An aspartate on a strand, cradled by an antibody loop, was the most distinctive residue of this site on a lipoate–protein ligase from Caldisphaera. Every structure and binding outcome here was computed, and none was measured.

Target sequence: MGICELKAKKGLIRVSSQQDKGKIKSISITGDFMVFPEDVIWEMEKGLIGIDVDEKNIREMVKKYLSNAKLMGSSIDDFVEVIICSLRGE

Starting antibody Fv: VH: QVQLVQSGGGVVQPRRSLRLSCAASGFSFFEYAFHWVRQAPGKGLEWVAVISKLGSFKYYADSVKGRFTVSRDNSKNTLYLQMNSLRAEDTSVYYCARVGNFDGQSSGYRHGLDTWGQGTLVTVSS VL: QPVLTQPPSASGSPGQRVTISCSGSSSNIGRNYVNWYQQLPGTAPKLLIYSNNKRPSGVPDRFSGSKSGTSASLAISGLQSEDEAVYYCAAADESQYGALVFGGGTKLTVL

Structure prediction before any mutation:
């Protein structure tokens, strides 16, 4: 289980994740952030399960879910960075 | 039981300041975001401000931006609204309200404001 | 001017069904959840419906909500005298940073 936090311009993103055989087994994205529509984060958590742990794949998946969302004080790059951090176990 | 108890209202002159308090009990205060909502006499509800559960972001209605400050003290389980440079149009009943939160998510519009304080009247008059 | 539009009043007799409309835009109701609040005379608002159509514990099933496009509706079936109140719809508005927007309120009279 890897855990990372990132302080966004406005807010905090915390990611807790596990990988198994180089794939994301579980991921939880929490903290103090505002995203619209609100369900997009949970949809993204589900969509990340089972993908290969690779920055390119993770970035593509995060963009898929967040490109049409309104992010208040955070960015797509913020989410990608903290997800990758949690998977490296740092 | 889950409760928000408000205090700090009253009658003040224009351009003066007032601090409202909203004390929480019966739940883990630090796990929730809060809003302030006001209602002028005989009028509808108007959103004022939000503070996130960790306090990492705050947002304000344009009508109060620069004059009002929302804050929280997790050691006292208390939410505050500092109101500076008060104007006649700020006269309202002020409510604090807890964001519904079963998923740890932010200011929480999808679960609504599930618990409200009893309201505190602020009257701004000369 | 409220961002969400509600009729200012509605009425019905005991046992009847009443609906209250709420009209918004793509930046609020169109992409975001609608909540409804009931305000009895002289009291704080109470959460009545959340997430478009879900009821908190203690709210009778004769209250129901729905959403279509940029509009929402609150339905009250089996109308009772204690339902006399002001009803507000609310949603996030993405065009105004952090804003929660309310309708102007609908005063329901039970005849």
């Amino acid at each position: 289980m890897g855990i990372c936090e990132l302080k966004a311009k406005k807010g905090l993103i915390r990611v807790s994740s596990q990988q198994d055989k180089g794939k994301i087994k579980s991921i939880s994205i929490t903290g103090d952030f505002m995203v619209f529509p609100e369900d997009v984060i949970w949809e993204m958590e589900k969509g990340l399960i089972g993908i290969d742990v690779d920055e390119k794949n993770i970035r593509e998946m995060v963009k898929k879910y967040l490109s049409n969302a309104k992010l208040m004080g955070s960015s797509i790059d913020d989410f990608v960075e903290v997800i990758i951090c949690s998977l490296r176990g740092e | 039981q889950v409760q928000l108890v408000q205090s700090g209202g009253g009658v003040v002159q224009p351009r003066r300041s007032l601090r409202l308090s909203c004390a929480a009990s019966g739940f883990s205060f630090f796990e929730y975001a809060f809003h302030w909502v006001r209602q002028a006499p005989g009028k509808g509800l108007e959103w004022v401000a939000v503070i996130s559960k960790l306090g990492s972001f705050k947002y304000y209605a344009d009508s109060v931006k620069g004059r009002f400050t929302v804050s929280r003290d997790n050691s006292k389980n208390t939410l505050y609204l500092q109101m500076n440079s008060l104007r006649a149009e700020d006269t309202s009943v002020y409510y604090c309200a807890r964001v519904g939160n079963f998923d740890g998510q932010s200011s929480g519009y999808r679960h609504g404001l599930d618990t409200w304080g009893q309201g505190t009247l602020v009257t701004v008059s000369s | 001017q409220p961002v969400l539009t509600q009729p200012p009043s509605a009425s019905g007799s005991p046992g009847q069904r009443v609906t209250i409309s709420c009209s918004g835009s793509s930046s609020n109701i169109g992409r975001n959840y609608v909540n409804w609040y009931q305000q009895l005379p002289g009291t704080a608002p109470k959460l009545l419906i959340y997430s478009n159509n879900k009821r908190p514990s203690g709210v009778p099933d004769r209250f129901s909500g729905s959403k279509s496009g940029t509009s929402a509706s609150l339905a009250i079936s089996g109308l009772q005298s204690e339902d006399e109140a002001v009803y507000y719809c609310a949603a996030a508005d993405e065009s105004q940073y952090g804003a929660l927007v309310f309708g102007g309120g609908t005063k329901l009279t039970v005849l």

Numbering runs sequentially along each chain. Binder residues carry VH or VL, and unmarked residues belong to the target. The aspartate, D32, took hydrogen bonds from CDR-H2. Beside it, F33, M34 and F36 offered a hydrophobic surface, followed by acidic E38 and D39 and a helical face bearing W42 and E45. The starting design served as the current lead until a variant surpassed it.

The first variant, VH G55→N, replaced a CDR-H2 glycine that only grazed D32. Predicted affinity fell. The asparagine also just grazed D32, so the contacts explained little. Glycine allows unusual backbone angles, which this loop may have needed.

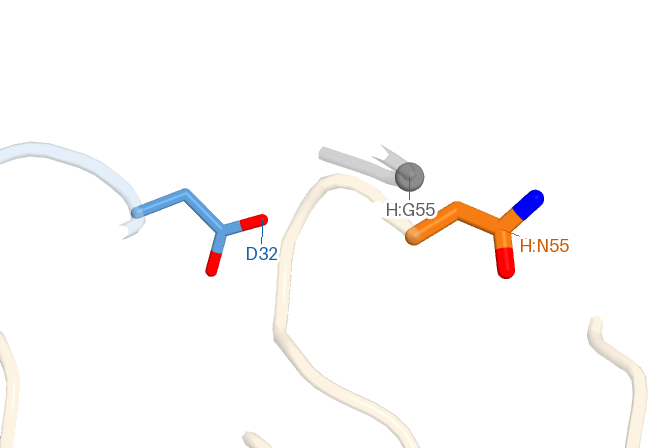
VH G55→N is shown near D32, with old side chains gray, new ones orange and target residues blue. In every panel, a dashed line is a polar contact in that particular model; some don't hold up in repeat predictions, and the text doesn't count them.

VH Q105→R + VH R110→K changed CDR-H3, where the glutamine lay against W42 and the arginine formed a salt bridge with D39 and a backbone hydrogen bond to E38. The pair was predicted to be advantageous and became the current lead. VH R105 kept the W42 contact, hydrogen-bonded to the I29 backbone and formed a salt bridge with E45. VH K110 preserved the old interactions and also packed against E38. Added charge pairing plausibly helped, although neither substitution was tested alone.

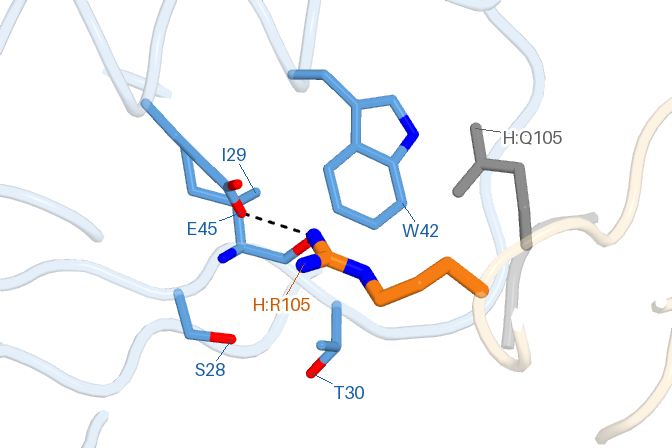
VH Q105→R is shown near I29, W42 and E45, with the old binder laid onto the new pose.

Next came VH R105→L + VL E94→I. The arginine engaged I29, W42 and E45, while the CDR-L3 glutamate touched F36 and K70, hydrogen-bonding to the latter through its backbone. The modelled interface deteriorated sharply. The leucine found no stable partner, and the isoleucine retained only F36. Removing charges that complemented the target probably cost more than hydrophobic surface repaid.

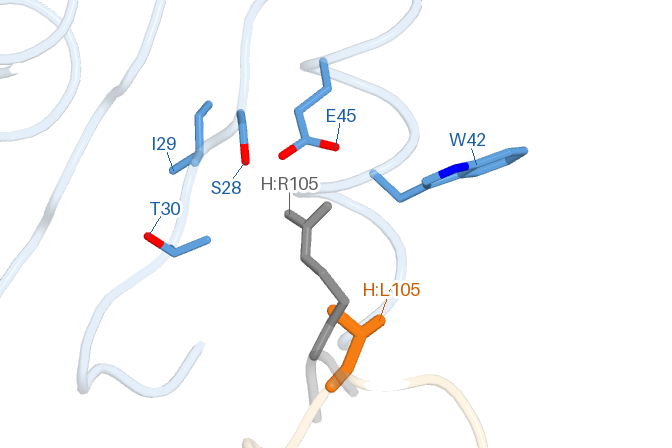
VH R105→L is shown with I29, W42 and E45.

In VH K53→S + VH Y109→N, the lysine had bonded to D32 through its backbone, and the CDR-H3 tyrosine had covered M34 and F36 while its backbone bonded to E38. The result was a predicted loss. The serine added a hydrogen bond to D32, but the asparagine merely brushed E38. Losing aromatic cover over the hydrophobic strand was the likelier cause.

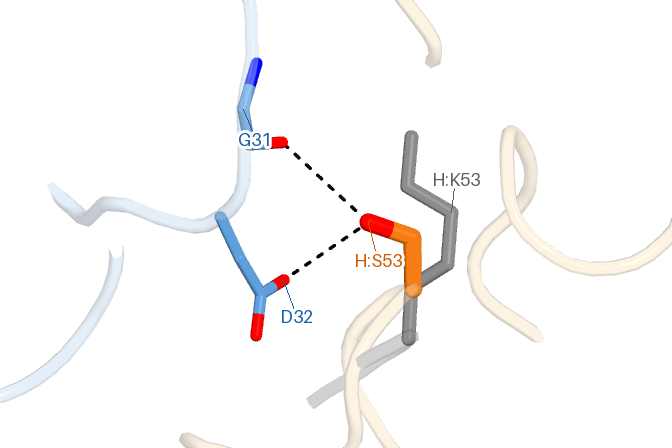
VH K53→S is shown beside G31 and D32.

VH L54→P + VH S107→G replaced a leucine that packed against D32 and bonded to it through the backbone, and a serine that skimmed F33. This was predicted to be damaging. The glycine made no lasting contact. Proline still touched D32 but has no amide hydrogen to donate, and the backbone bonds from VH K53 and VH S56 vanished too, suggesting a distorted cradle.

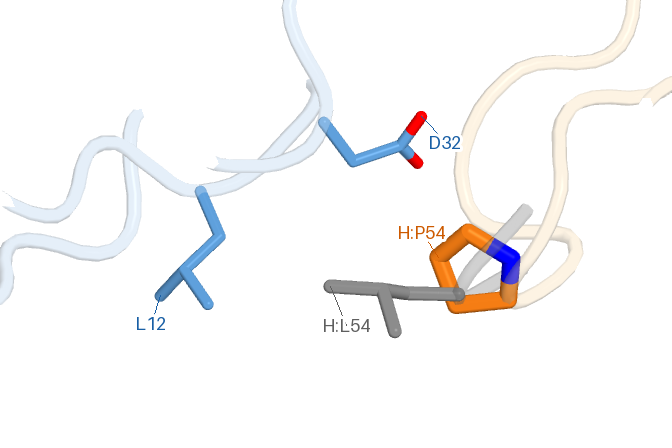
VH L54→P is shown with L12 and D32.

VH F57 lay across K10, D32, F33 and M34, and VL Y33 in CDR-L1 both packed against D39 and hydrogen-bonded to it. With VH F57→S + VL Y33→Q, predicted affinity fell steeply. The serine bonded to the K10 backbone but packed only against M34, and the glutamine kept just the hydrogen bond. Polar contacts apparently could not replace the rings' broad surfaces.

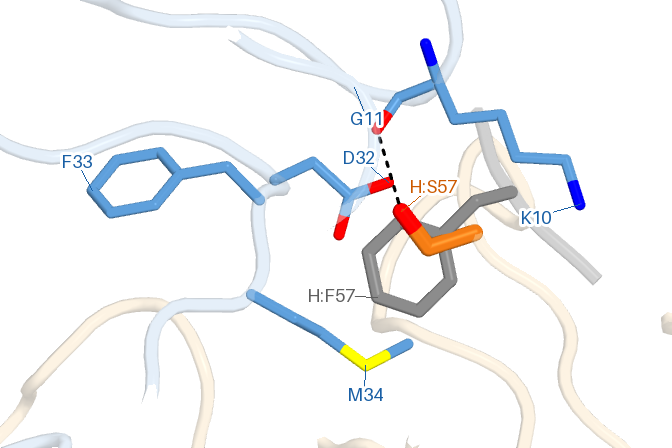
VH F57→S is shown among K10, D32, F33 and M34.

VH S52→T + VH L54→P altered two CDR-H2 residues that hydrogen-bonded to D32. The modelled interface deteriorated. Threonine maintained its bond, whereas the backbone bonds from VH positions 53 and 54 disappeared again. That recurrence pointed toward the proline.

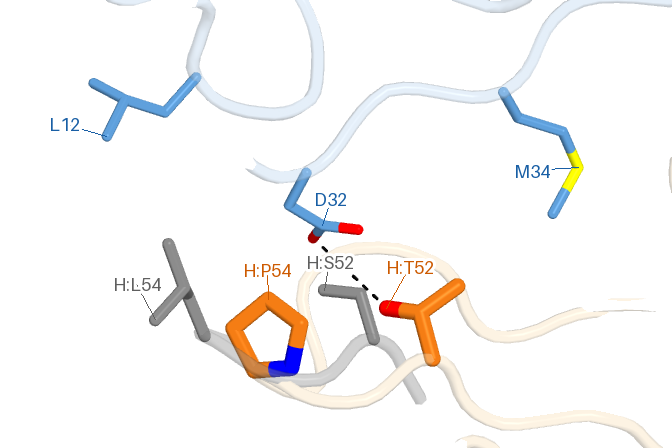
VH S52→T and VH L54→P are shown with L12, D32 and M34.

VH S107→G + VL N32→V changed peripheral residues, the serine lightly touching F33 and the CDR-L1 asparagine lightly touching F36 and P37. A predicted loss followed. Neither replacement held a stable contact, and VH F57 and VH Y59 slipped from D32 and K10, respectively. These shifts offered no clear explanation.

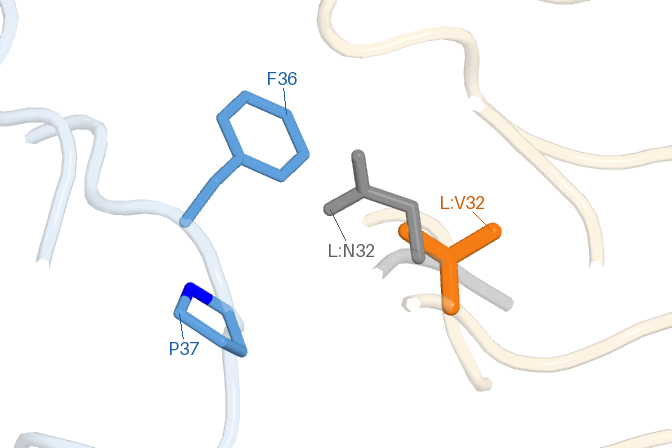
VL N32→V is shown near F36 and P37.

VH R105→L was then made alone, replacing the partner of I29, W42 and E45. Predicted affinity fell. Leucine again lacked a stable contact, which isolated the arginine's value and suggested that its reach and charge suited this patch. The larger loss in the earlier pairing implied a further cost from VL E94→I.

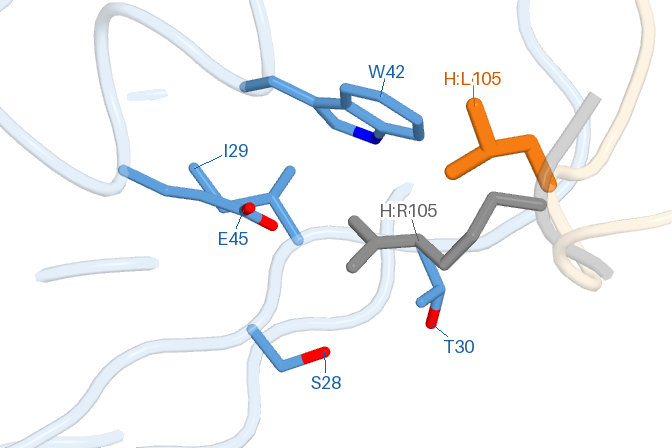
VH R105→L is shown with I29, W42 and E45.

In the current lead, VH G55 made a backbone hydrogen bond to D32, and VL E94 engaged F36 and K70. VH G55→Y + VL E94→Q was predicted to be severely damaging. The tyrosine scarcely reached D32, and neighboring VH S56 lost its backbone bond there. The glutamine kept its packing but lost the bond to K70. A strained turn and a missing negative charge near lysine could both have contributed.

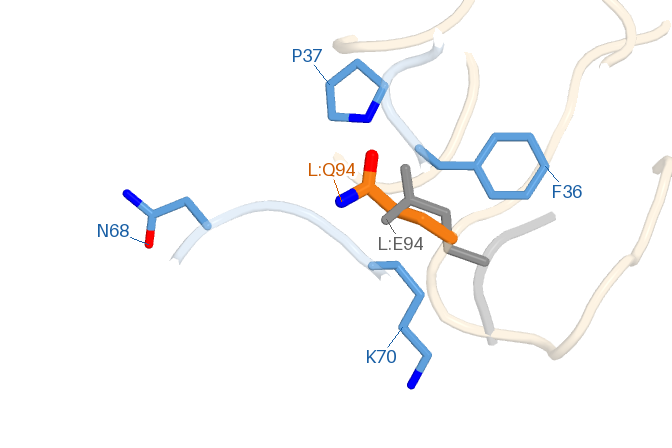
VL E94→Q is shown with F36, P37, N68 and K70.

VH Y59→K + VH R105→N exchanged a CDR-H2 tyrosine resting on K10 and M72, along with the arginine spanning I29, W42 and E45. The predicted loss was large. The lysine retained only M72, and the asparagine hardly reached W42. The salt bridge was gone, and a new positive charge near K10 may have compounded the damage.

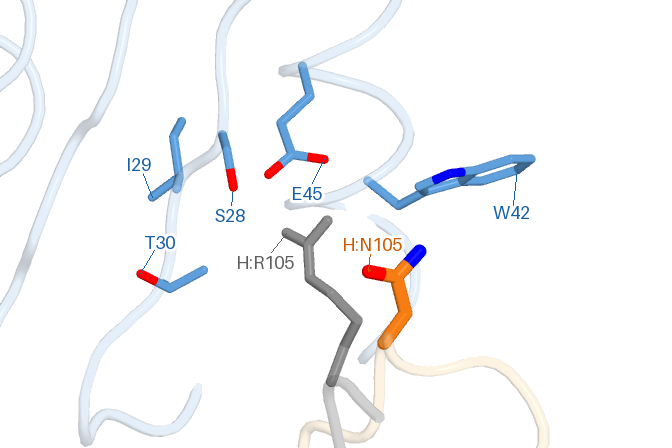
VH R105→N is shown with I29, W42 and E45.

VH S56→W + VL N32→E replaced a serine that touched G11 and bonded to D32 through both side chain and backbone, plus the asparagine bordering F36 and P37. The modelled interface deteriorated. Tryptophan reached K7 and L12, and glutamate packed against F36. However, the side-chain bond to D32 was lost and VH F57 left D32 and F33, so the added bulk may have displaced better contacts.

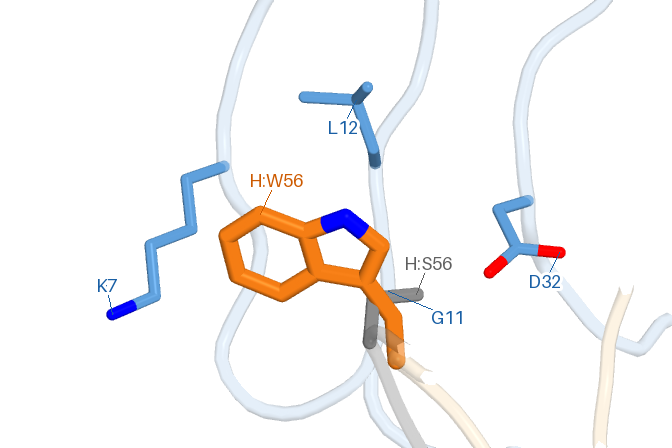
VH S56→W is shown among K7, G11, L12 and D32.

VH S52→T, on its own, modified a hydroxyl-bearing partner of D32. Predicted affinity rose, and this variant became the current lead. Threonine kept the hydrogen bond, while VH F57 traded D32 for G11 and M72 and the VH S107 backbone bonded to E38. The extra methyl may have settled the loop. This result also strengthened the case against proline in the earlier pairing.

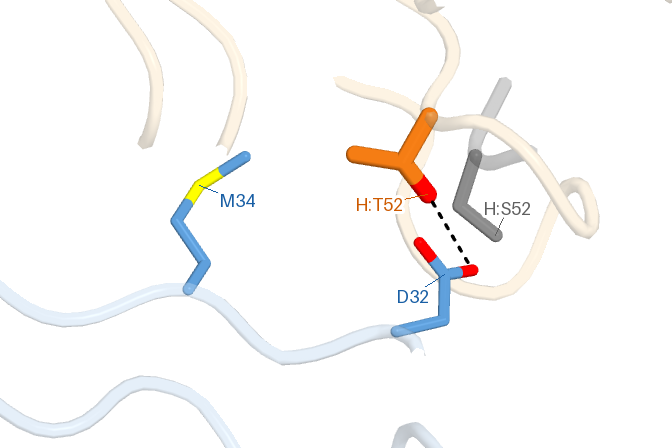
VH S52→T is shown with D32 and M34.

VH S56→N revisited the serine that packed against D32 and bonded to it through side chain and backbone. It was predicted to be damaging. Asparagine preserved those interactions and added G11, so the contacts did not explain the result. As with tryptophan, a larger side chain may have fitted the turn less comfortably.

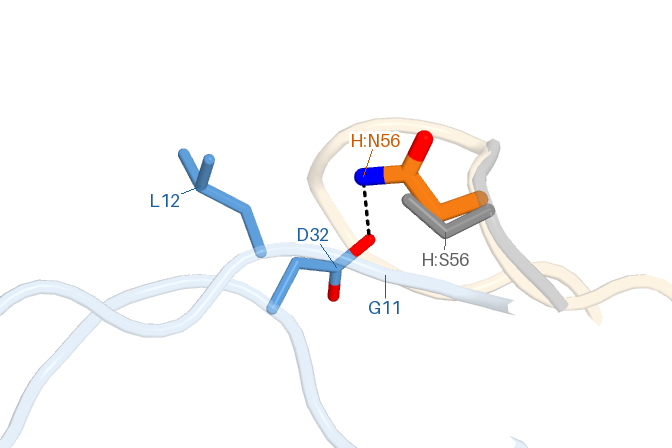
VH S56→N is shown with G11, L12 and D32.

VH R105→L was also made in the new lead, where arginine lay against W42 and paired with E45. Predicted affinity fell sharply. This time leucine packed against F33 and I41, but that hydrophobic contact apparently could not compensate for the interactions surrendered.

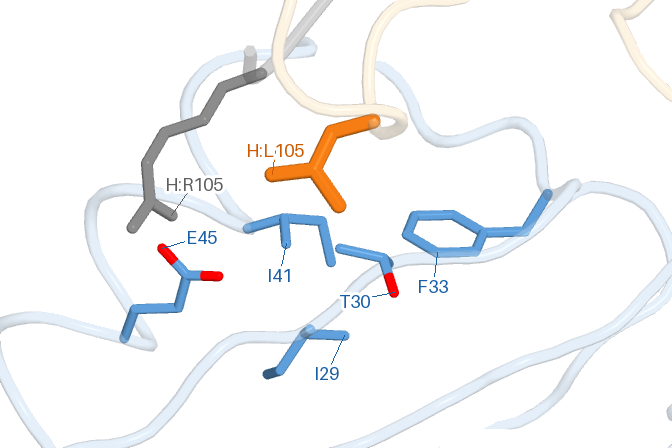
VH R105→L is shown near F33, I41 and E45, with the old binder laid onto the new pose.

VH F57→N + VL L100→A replaced the ring covering K10, G11, F33, M34 and M72, and a CDR-L3 leucine with no stable target contact. The modelled interface deteriorated greatly. Asparagine bonded to the backbones of K10 and D32 but packed only against K10 and M34, and VH Y109 lost M34. Alanine stayed clear of the target. Losing the ring was the likelier cause, though the leucine may have supported the binder internally.

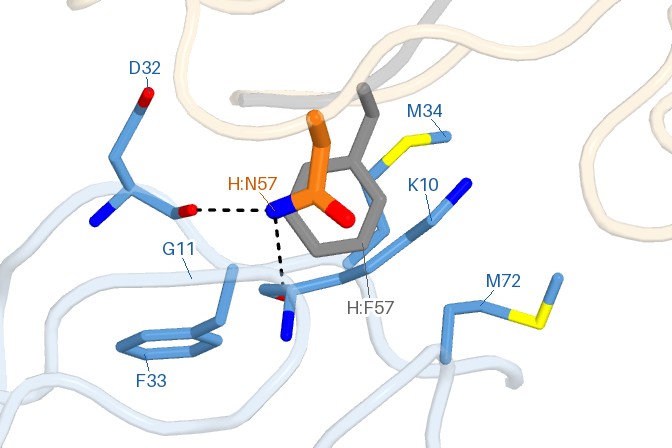
VH F57→N is shown among K10, G11, D32, F33, M34 and M72.

The best design overall carried VH S52→T + VH Q105→R + VH R110→K. It showed a large predicted gain over the start, with a confidently modelled interface.

Final sequence: VH: QVQLVQSGGGVVQPRRSLRLSCAASGFSFFEYAFHWVRQAPGKGLEWVAVITKLGSFKYYADSVKGRFTVSRDNSKNTLYLQMNSLRAEDTSVYYCARVGNFDGRSSGYKHGLDTWGQGTLVTVSS VL: QPVLTQPPSASGSPGQRVTISCSGSSSNIGRNYVNWYQQLPGTAPKLLIYSNNKRPSGVPDRFSGSKSGTSASLAISGLQSEDEAVYYCAAADESQYGALVFGGGTKLTVL

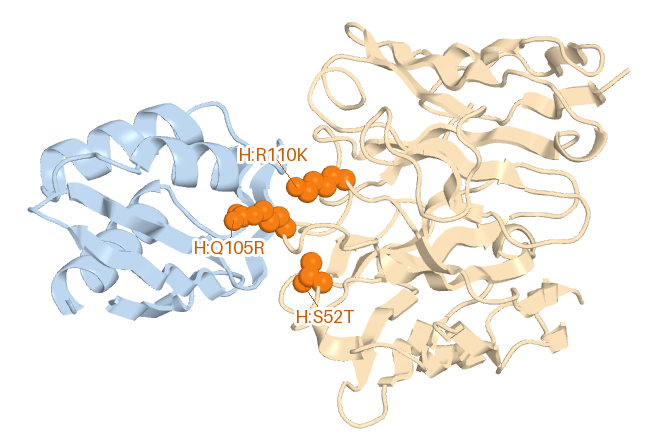
The final complex is shown with the target pale blue, the binder pale orange and side chains that differ from the start as orange spheres.

Taken together, the predictions favored a compact cradle around D32, with threonine at VH 52, glycine at VH 55, serine at VH 56 and a backbone donor at VH 54. On the acidic side, they favored arginine at VH 105, reaching W42 and E45. The best design also placed lysine at VH 110 against E38 and D39, and kept glutamate at VL 94 near K70. Aromatics appeared to suit VH 57, VH 59 and VH 109 around M34, F36 and M72, and VL 33 against D39, although these were changed only in pairs.

The predictions argued against proline or added bulk at VH 54 to 56, small polar replacements for the rings, and shorter neutral side chains at VH 105. Extra contacts alone did not guarantee a predicted gain.